# Designing a nanobody against a Vibrio DUF3316 protein

The target is a DUF3316 domain-containing protein from Vibrio, possibly just one domain of it.

Target sequence: MKKALVILTTMSLSAGAFAAVNTAEKETTIATDAYQSQQQAYDAGFKLVDQLNQLPAEKLAQELNIFDAQIATESLKVTDAEVKVEPFAPKEGQIQYRALVDVDYQYTMRGGQS

Starting nanobody, numbered sequentially like the target: QVQLQESGGGTVQPGGSLKLSCSAAPELISSINVMGWFRQAPGQEREFVAGISLDNGGTYYADSVKGRFTISRDNAMNAVYLQMNSVKAEDTAVYYCAAGSSFLLYEGEENYDYWGQGTQVTVSS

Computed backbone of the complex, before any changes:
């Protein structure tokens, strides 16, 4: 009982394997409008990142257009968000900047319990 | 079918004030989470002016209007207002109300699913 009980509490090996099997990882990109400076574009991009990170799973699912009944919506989360700033010139001598927010997100499928 | 209706446009002198209103149709209320204002001057692309989250009340302004314009909402009427103070000739444009189902508040036109027909603001010099 003493040593067997401690060994039973390390059954985390089986739990870890099940979690890895049902996880989906996805990505999307959100582009901002144009700005006159890189700093303005970065600021806009990180404002979007802050908003994404504050959304509860249900609202994040609506934002990402996720309505599949096989998805455990409560498991949806942003795992990474990266802001890139892209320079472009719509006219000669008019350099502008836009932020590209690359969003990585993760969810699990409901298949394990039904 | 008119889902967003602007009002309050007109002529105003430089340095003056004007208040624009936008009401959302009752059937739209439950499907939108952001509202905002865009404007288009003759020969120009439509540009973002200001936006407000209907979810948390957060606001966002274009740099060209910060400190002069204020966006606000009326919870009871599902209406959004743009208070325009210290107006300039460059503010002359057709102003469009827009609304979207996204919970994200930002300036991209693609964030907004519904558009009004526009109201003219003219700043006479």
């Amino acid at each position: 009982m003493k040593k067997a009980l401690v060994i039973l509490t390390t059954m985390s090996l089986s739990a870890g394997a099940f979690a890895a099997v049902n996880t989906a990882e996805k990505e999307t990109t959100i582009a901002t409008d144009a700005y006159q400076s890189q700093q303005q574009a970065y600021d806009a991009g990180f404002k979007l990142v802050d908003q994404l990170n504050q959304l509860p799973a249900e609202k994040l699912a609506q934002e990402l257009n996720i309505f599949d009944a096989q998805i455990a919506t409560e498991s949806l989360k942003v795992t990474d968000a990266e802001v890139k700033v892209e320079p472009f010139a719509p006219k000669e001598g008019q350099i502008q900047y836009r932020a590209l927010v690359d969003v990585d997100y993760q969810y699990t499928m409901r298949g394990g319990q039904s | 079918q008119v889902q967003l209706q602007e009002s309050g446009g007109g002529t105003v002198q430089p340095g003056g004030s004007l208040k624009l209103s936008c009401s959302a149709a009752p059937e739209l209320i439950s499907s939108i989470n952001v509202m905002g204002w865009f404007r288009q001057a003759p020969g120009q692309e439509r540009e973002f002016v200001a936006g407000i989250s209907l979810d948390n009340g957060g606001t966002y302004y274009a740099d060209s209007v910060k400190g002069r314009f204020t966006i606000s909402r009326d919870n009871a009427m599902n209406a959004v207002y743009l208070q325009m103070n210290s107006v300039k000739a460059e503010d002359t444009a057709v102003y469009y109300c827009a609304a979207g189902s996204s919970f994200l508040l930002y300036e991209g036109e693609e964030n907004y699913d519904y558009w009004g027909q526009g109201t003219q603001v003219t700043v006479s010099s």

Every structure and binding outcome here comes from computation, with no experimental measurement behind it.

## CDR1 and CDR2

The first variant combines I29T and D55M in the nanobody. I29 has no steady contact, while D55 packs against the target's K59 and forms a salt bridge with it. Predicted affinity increases greatly, making this the best design so far. M55 lies across the target's L55, P56 and K59, and CDR3 residues E107, G108 and N111 gain hydrogen bonds to the target's D33. This patch may suit a nonpolar side chain better than a charge, although I29T could contribute.

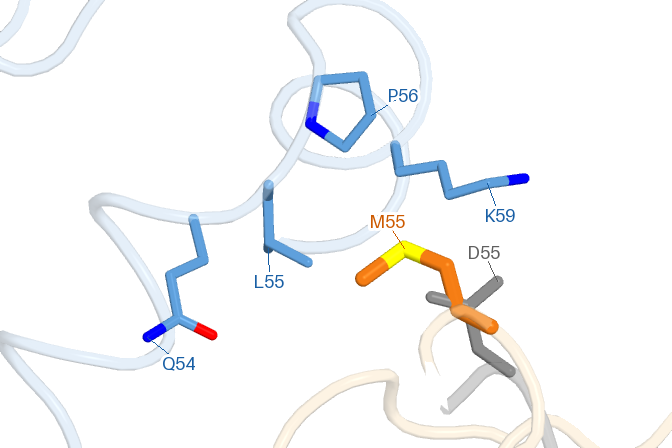
D55M beside target Q54, L55, P56 and K59, with the old side chain gray, the new one orange and target residues blue. These views use one predicted model apiece and draw its polar contacts as dashes; the text goes by what most predictions agree on, which may be fewer bonds.

## CDR3 along the target's helices and loops

Next come F103D and L104I. F103 rests on the target's L55, K59 and Q62, with a backbone hydrogen bond to E63; L104 sits against the target's L48, Q51, L52 and E63. The pair is predicted to diminish binding sharply. No reliable pose emerges, perhaps because aspartate brings negative charge near target E63 and isoleucine reshapes a close fit.

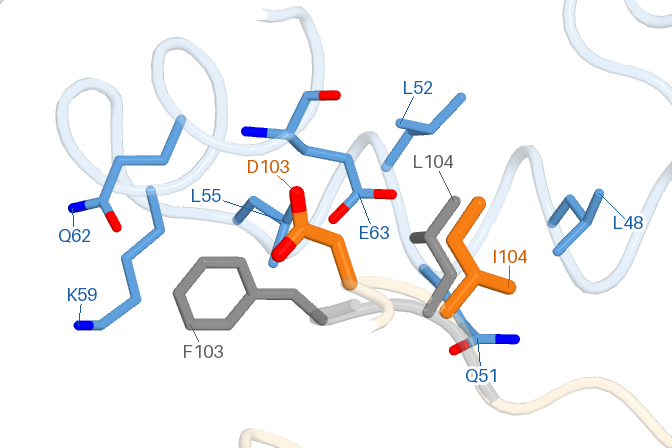
L104I and F103D overlaid on the earlier pose, near target L48, L52, L55 and E63.

F103M, E110F and N111F replace that same ring and two residues by the target's D33: E110, a nearby like charge, and N111, a hydrogen-bond partner. Predicted affinity decreases steeply. The placement becomes uncertain; losing both the ring and the hydrogen bond may outweigh any relief of repulsion.

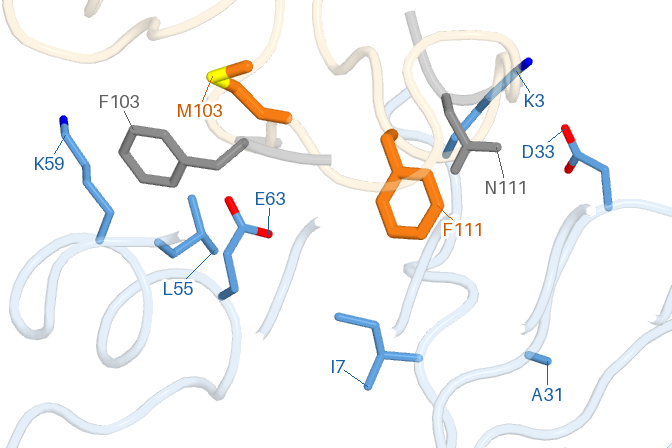
F103M and N111F with target D33, L55, K59 and E63.

L104E alone changes the side chain nestled against the target's L48 and L52. It is predicted to be highly damaging. The model finds no convincing pose, probably because a carboxylate is costly to bury among leucines and beside the target's acidic E63.

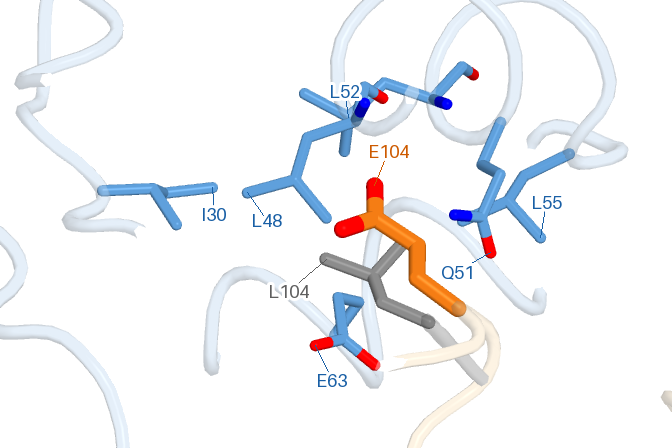
L104E overlaid on the earlier pose, among target L48, L52, L55 and E63.

S101D and G108H alter a serine without steady contacts and a glycine whose backbone bonds to the target's D33. Together they are predicted to diminish binding greatly. With no dependable pose, the cause is unclear, though histidine could crowd a turn that glycine makes easily.

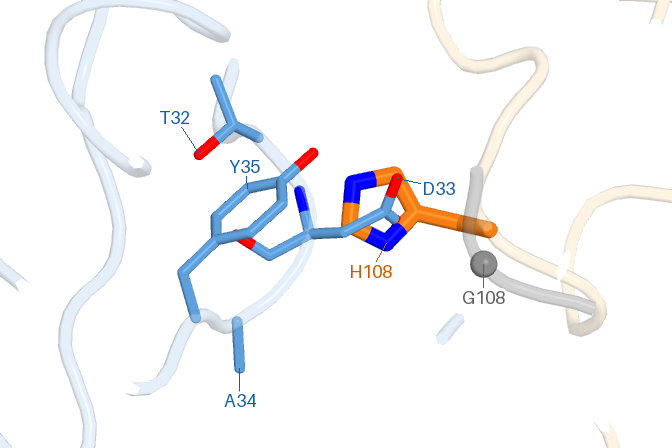
G108H overlaid on the earlier pose, near target T32, D33, A34 and Y35.

Another variant combines S102R, F103S and E107D. S102 hydrogen-bonds to the target's E63, F103 covers its L55, K59 and Q62, and E107 packs on its Y35 and bonds through the backbone to its D33. Predicted affinity decreases markedly. R102 gains a salt bridge to target E63, but S103 no longer reaches target K59 or Q62, and D107 brings its charge close to target D33. The new ion pair apparently cannot offset these costs.

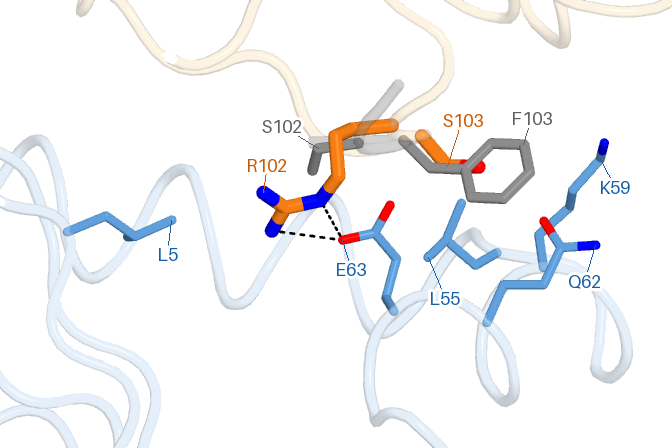
F103S and S102R with target L55, K59, Q62 and E63.

S102G, F103L and G108S again change the two hydrogen-bond partners of the target's E63, plus the glycine bonded to its D33. The set is predicted to be very damaging. S108 keeps its backbone bond, but G102 makes no steady contact, and L103 loses both target L55 and the bond to target E63. Weaker anchoring on the helix is a plausible cause.

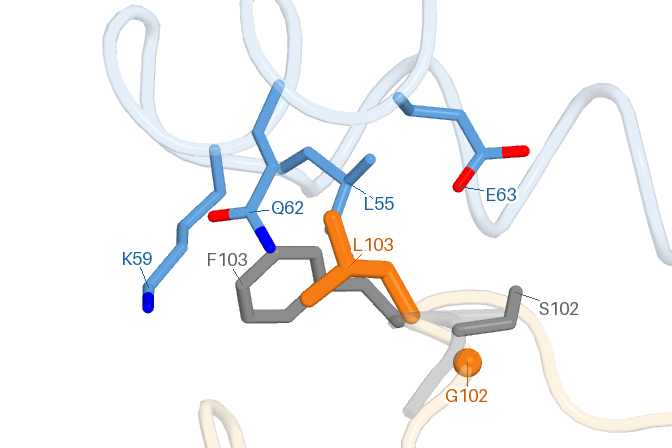
F103L and S102G with target L55, K59, Q62 and E63.

With S101N, F103I and E110S, the mutations fall on the noncontacting serine, the ring on the target's L55, and the glutamate near its D33. A large decrease in predicted affinity follows. The pose is unresolved; branched isoleucine may substitute poorly for a flat ring, but its effect is not isolated.

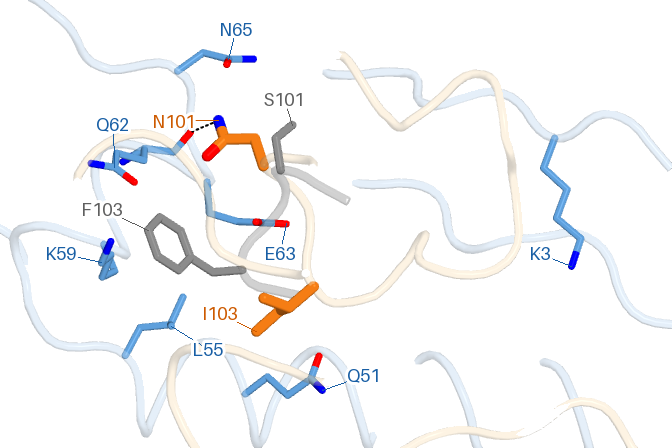
F103I and S101N with target L55, K59, Q62 and E63.

F103W, L105N and E107M change that ring, a leucine whose backbone bonds to the target's Q51, and the glutamate against its Y35. This variant is predicted to diminish binding severely. No trustworthy pose remains. Tryptophan may be too large, or either partner mutation may unsettle the loop.

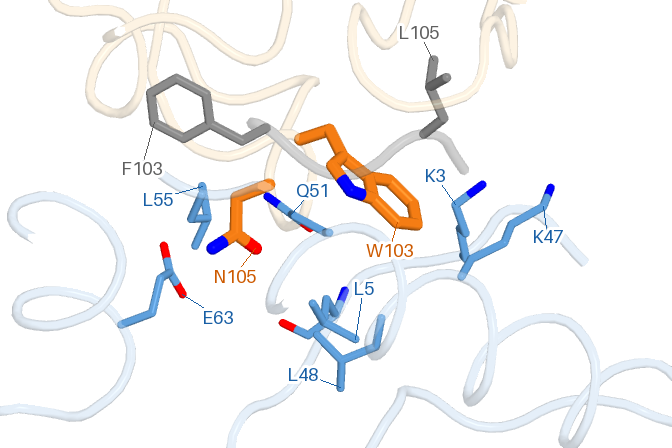
F103W and L105N with target K47, L48, Q51, L55 and E63.

N111R alone replaces the asparagine hydrogen-bonded to the target's D33. It is predicted to boost binding and is carried into the best design so far. R111 forms a salt bridge with target D33 and hydrogen-bonds to the backbone of target A31 and T32. Arginine's long, positive side chain seems well suited to reaching both the acid and the backbone oxygens.

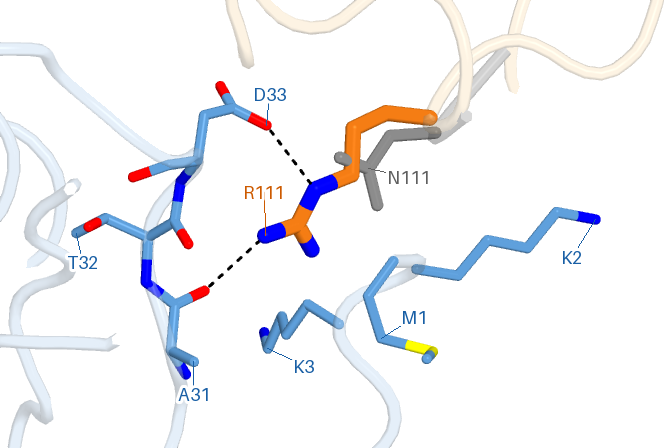
N111R with target A31, T32 and D33.

## CDR2 and the helical surface

V34A, M55W and S101R change two residues without steady contacts and the methionine now packed on the target's L55 and K59. The combination is predicted to be tolerated, with about the same affinity, and is not kept. W55 spreads over target Q54, L55, P56 and K59, while A34 and R101 make no steady contact. The contacts do not explain why broader coverage brings no gain.

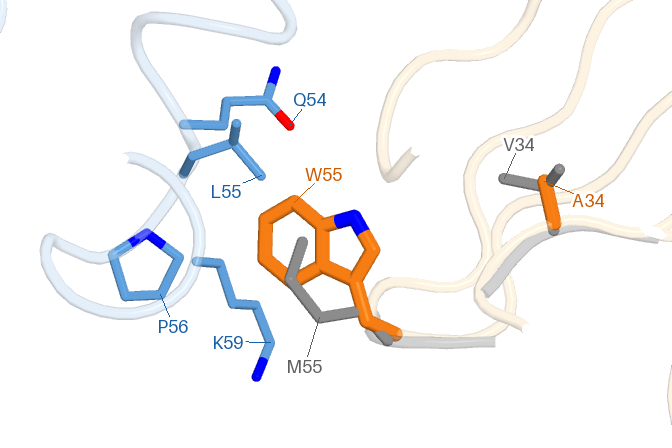
M55W and V34A, with target Q54, L55, P56 and K59.

Y60R, S102T and L105D replace a tyrosine lying on the target's K47 and Q51, the serine bonded to its E63, and the leucine bonded to its Q51. Predicted affinity decreases drastically. The model cannot settle on a pose. Arginine may be repelled by target K47, though either CDR3 mutation could also be responsible.

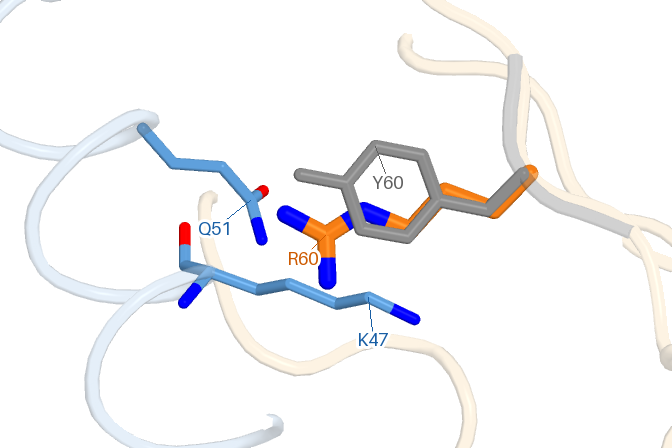
Y60R overlaid on the earlier pose, beside target K47 and Q51.

## CDR3 around the target's D33

R111W exchanges the arginine that engages the target's A31, T32 and D33. This mutation is predicted to diminish binding greatly. W111 only grazes target D33, the pose shifts, and the nanobody's Y106 loses its packing on that aspartate. The bulky ring probably displaces the loop as well as removing its polar bonds.

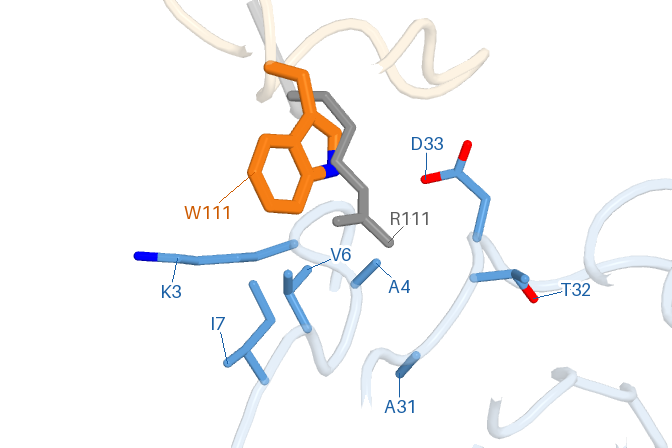
R111W with target A31, T32 and D33.

E107K reverses the charge of a residue whose backbone bonds to the target's D33. It is predicted to be strongly damaging. K107 keeps that bond and packs on target Y35, so the contacts alone do not explain the loss. Repulsion from nearby target K47 is one possibility.

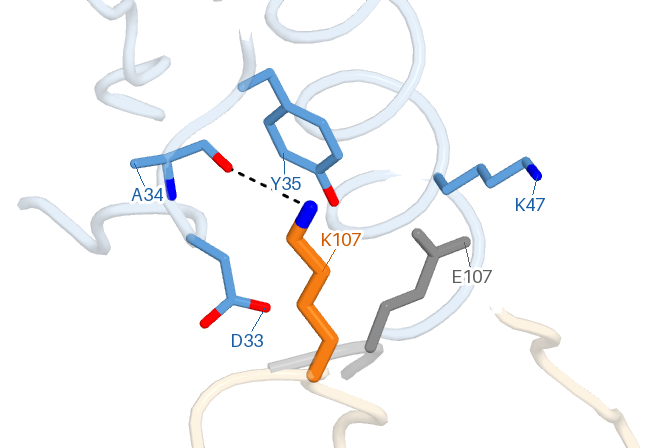
E107K with target D33, A34, Y35 and K47.

F103A and R111D replace the ring on the target's helix and the arginine paired with its D33. Predicted affinity decreases, plainly but not drastically. A103 retains target L55 and the backbone bond to E63 but loses K59 and Q62, while D111 puts a like charge beside target D33. Both plausibly cost something, yet the milder loss suggests that R111W suffers from more than a missing salt bridge.

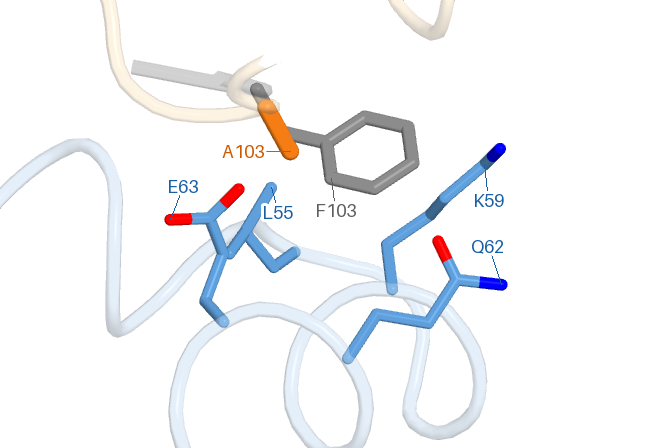
F103A with target L55, K59, Q62 and E63.

S102N, E110P and R111M alter the serine bonded to the target's E63 and both charged residues near its D33. They are predicted to diminish binding substantially. N102 hardly meets target E63, P110 brushes target K2 and K3, and M111 has no steady partner. The nanobody's E107 gains a salt bridge to target K47, apparently too little to replace the lost bonds.

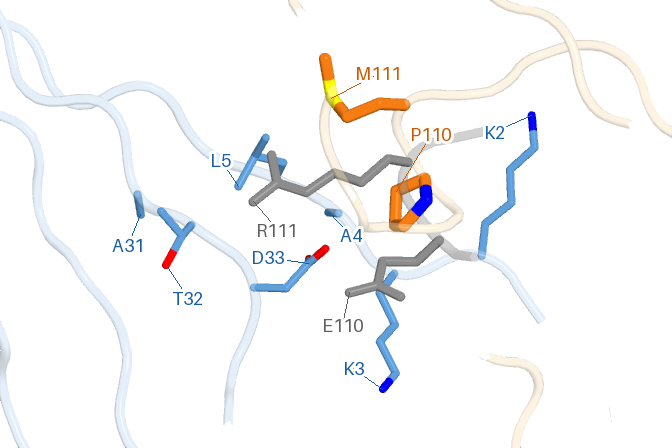
R111M and E110P with target K2, K3, A31, T32 and D33.

## CDR2 and CDR3 around the target's Q51

Y60N and L105N replace the tyrosine on the target's K47 and Q51 and the leucine bonded to that glutamine. Predicted affinity decreases sharply. There is no credible pose. Asparagine could in principle keep the backbone bond, so the loss of large, mostly nonpolar side chains is the likelier cause.

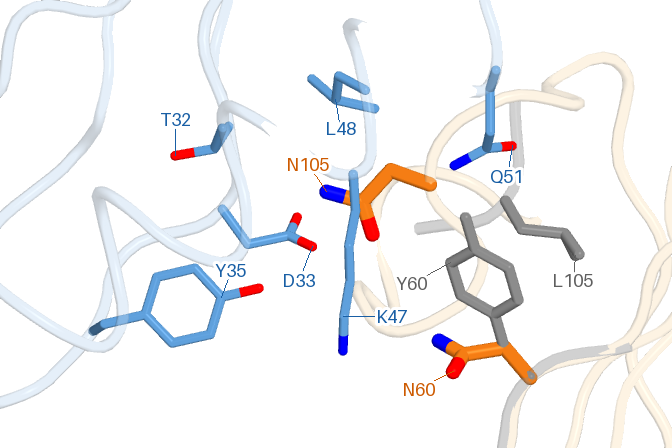
L105N and Y60N overlaid on the earlier pose, near target Y35, K47, L48 and Q51.

M55W, G58N and S101R change the methionine on the target's L55 and K59 and two residues lacking steady contacts. The trio is predicted to be advantageous and becomes the best design so far. W55 again covers target Q54 through P56 and K59, and N58 hydrogen-bonds to target Q54, although the nanobody's Y60 leaves target K47. R101 still has no steady partner. Comparison with the earlier M55W variant suggests that the new hydrogen bond helps, but V34A may have masked a gain there.

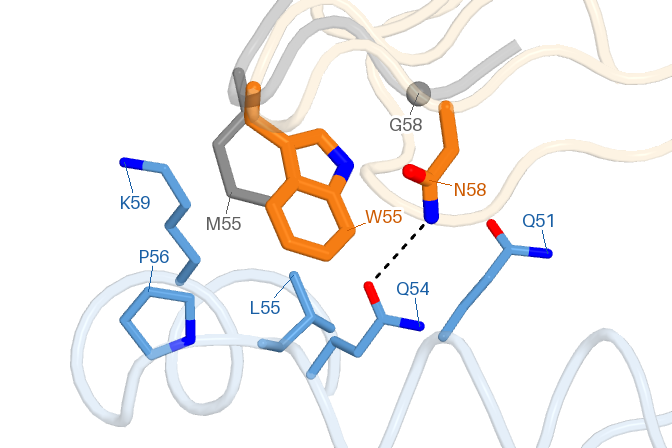
M55W and G58N with target Q51, Q54, L55, P56 and K59.

L104F enlarges the leucine now surrounded by the target's I30, L48, Q51, L52 and E63. It is predicted to diminish binding. F104 keeps those neighbors and adds target L55, but the nanobody's E107 loses a hydrogen bond to target Y35. The ring may overfill the pocket and nudge the loop.

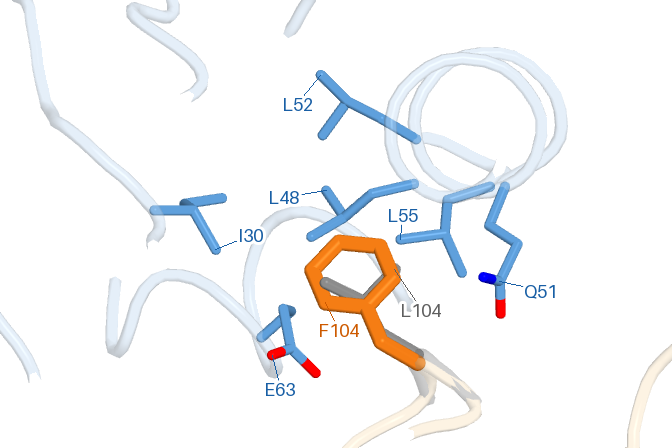
L104F among target I30, L48, Q51, L52, L55 and E63.

## What the target wants

The best design overall carries I29T, D55W, G58N, S101R and N111R. Its interface is confidently modelled, and its predicted affinity is far above that of the starting nanobody.

Final sequence: QVQLQESGGGTVQPGGSLKLSCSAAPELTSSINVMGWFRQAPGQEREFVAGISLWNGNTYYADSVKGRFTISRDNAMNAVYLQMNSVKAEDTAVYYCAAGRSFLLYEGEERYDYWGQGTQVTVSS

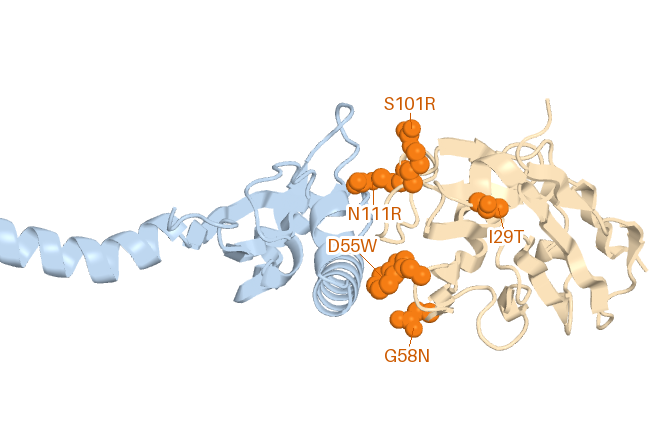
The final complex, target pale blue and nanobody pale orange, with side chains that differ from the start as orange spheres.

The predictions favor a nonpolar CDR3 core. Leucine at 104 suits the pocket around target L48 and L52 better than a charge or a ring. Phenylalanine at 103 covers target L55, K59 and Q62, and S102 bonds to target E63. Every variant replacing either fares worse, though always with accompanying mutations. The same caveat applies to Y60 and L105, which hold target Q51.

Around the target's D33, the predictions favor arginine at 111, glutamate over lysine at 107, and, more tentatively, glycine at 108. In CDR2, they favor methionine or tryptophan at 55 over target L55 and P56, with asparagines at 56 and 58 bonding to target Q54.

The main things to avoid are burying charge among the target's leucines, adding bulk at nanobody positions 104 or 111, and giving up established packing and hydrogen bonds for a new salt bridge.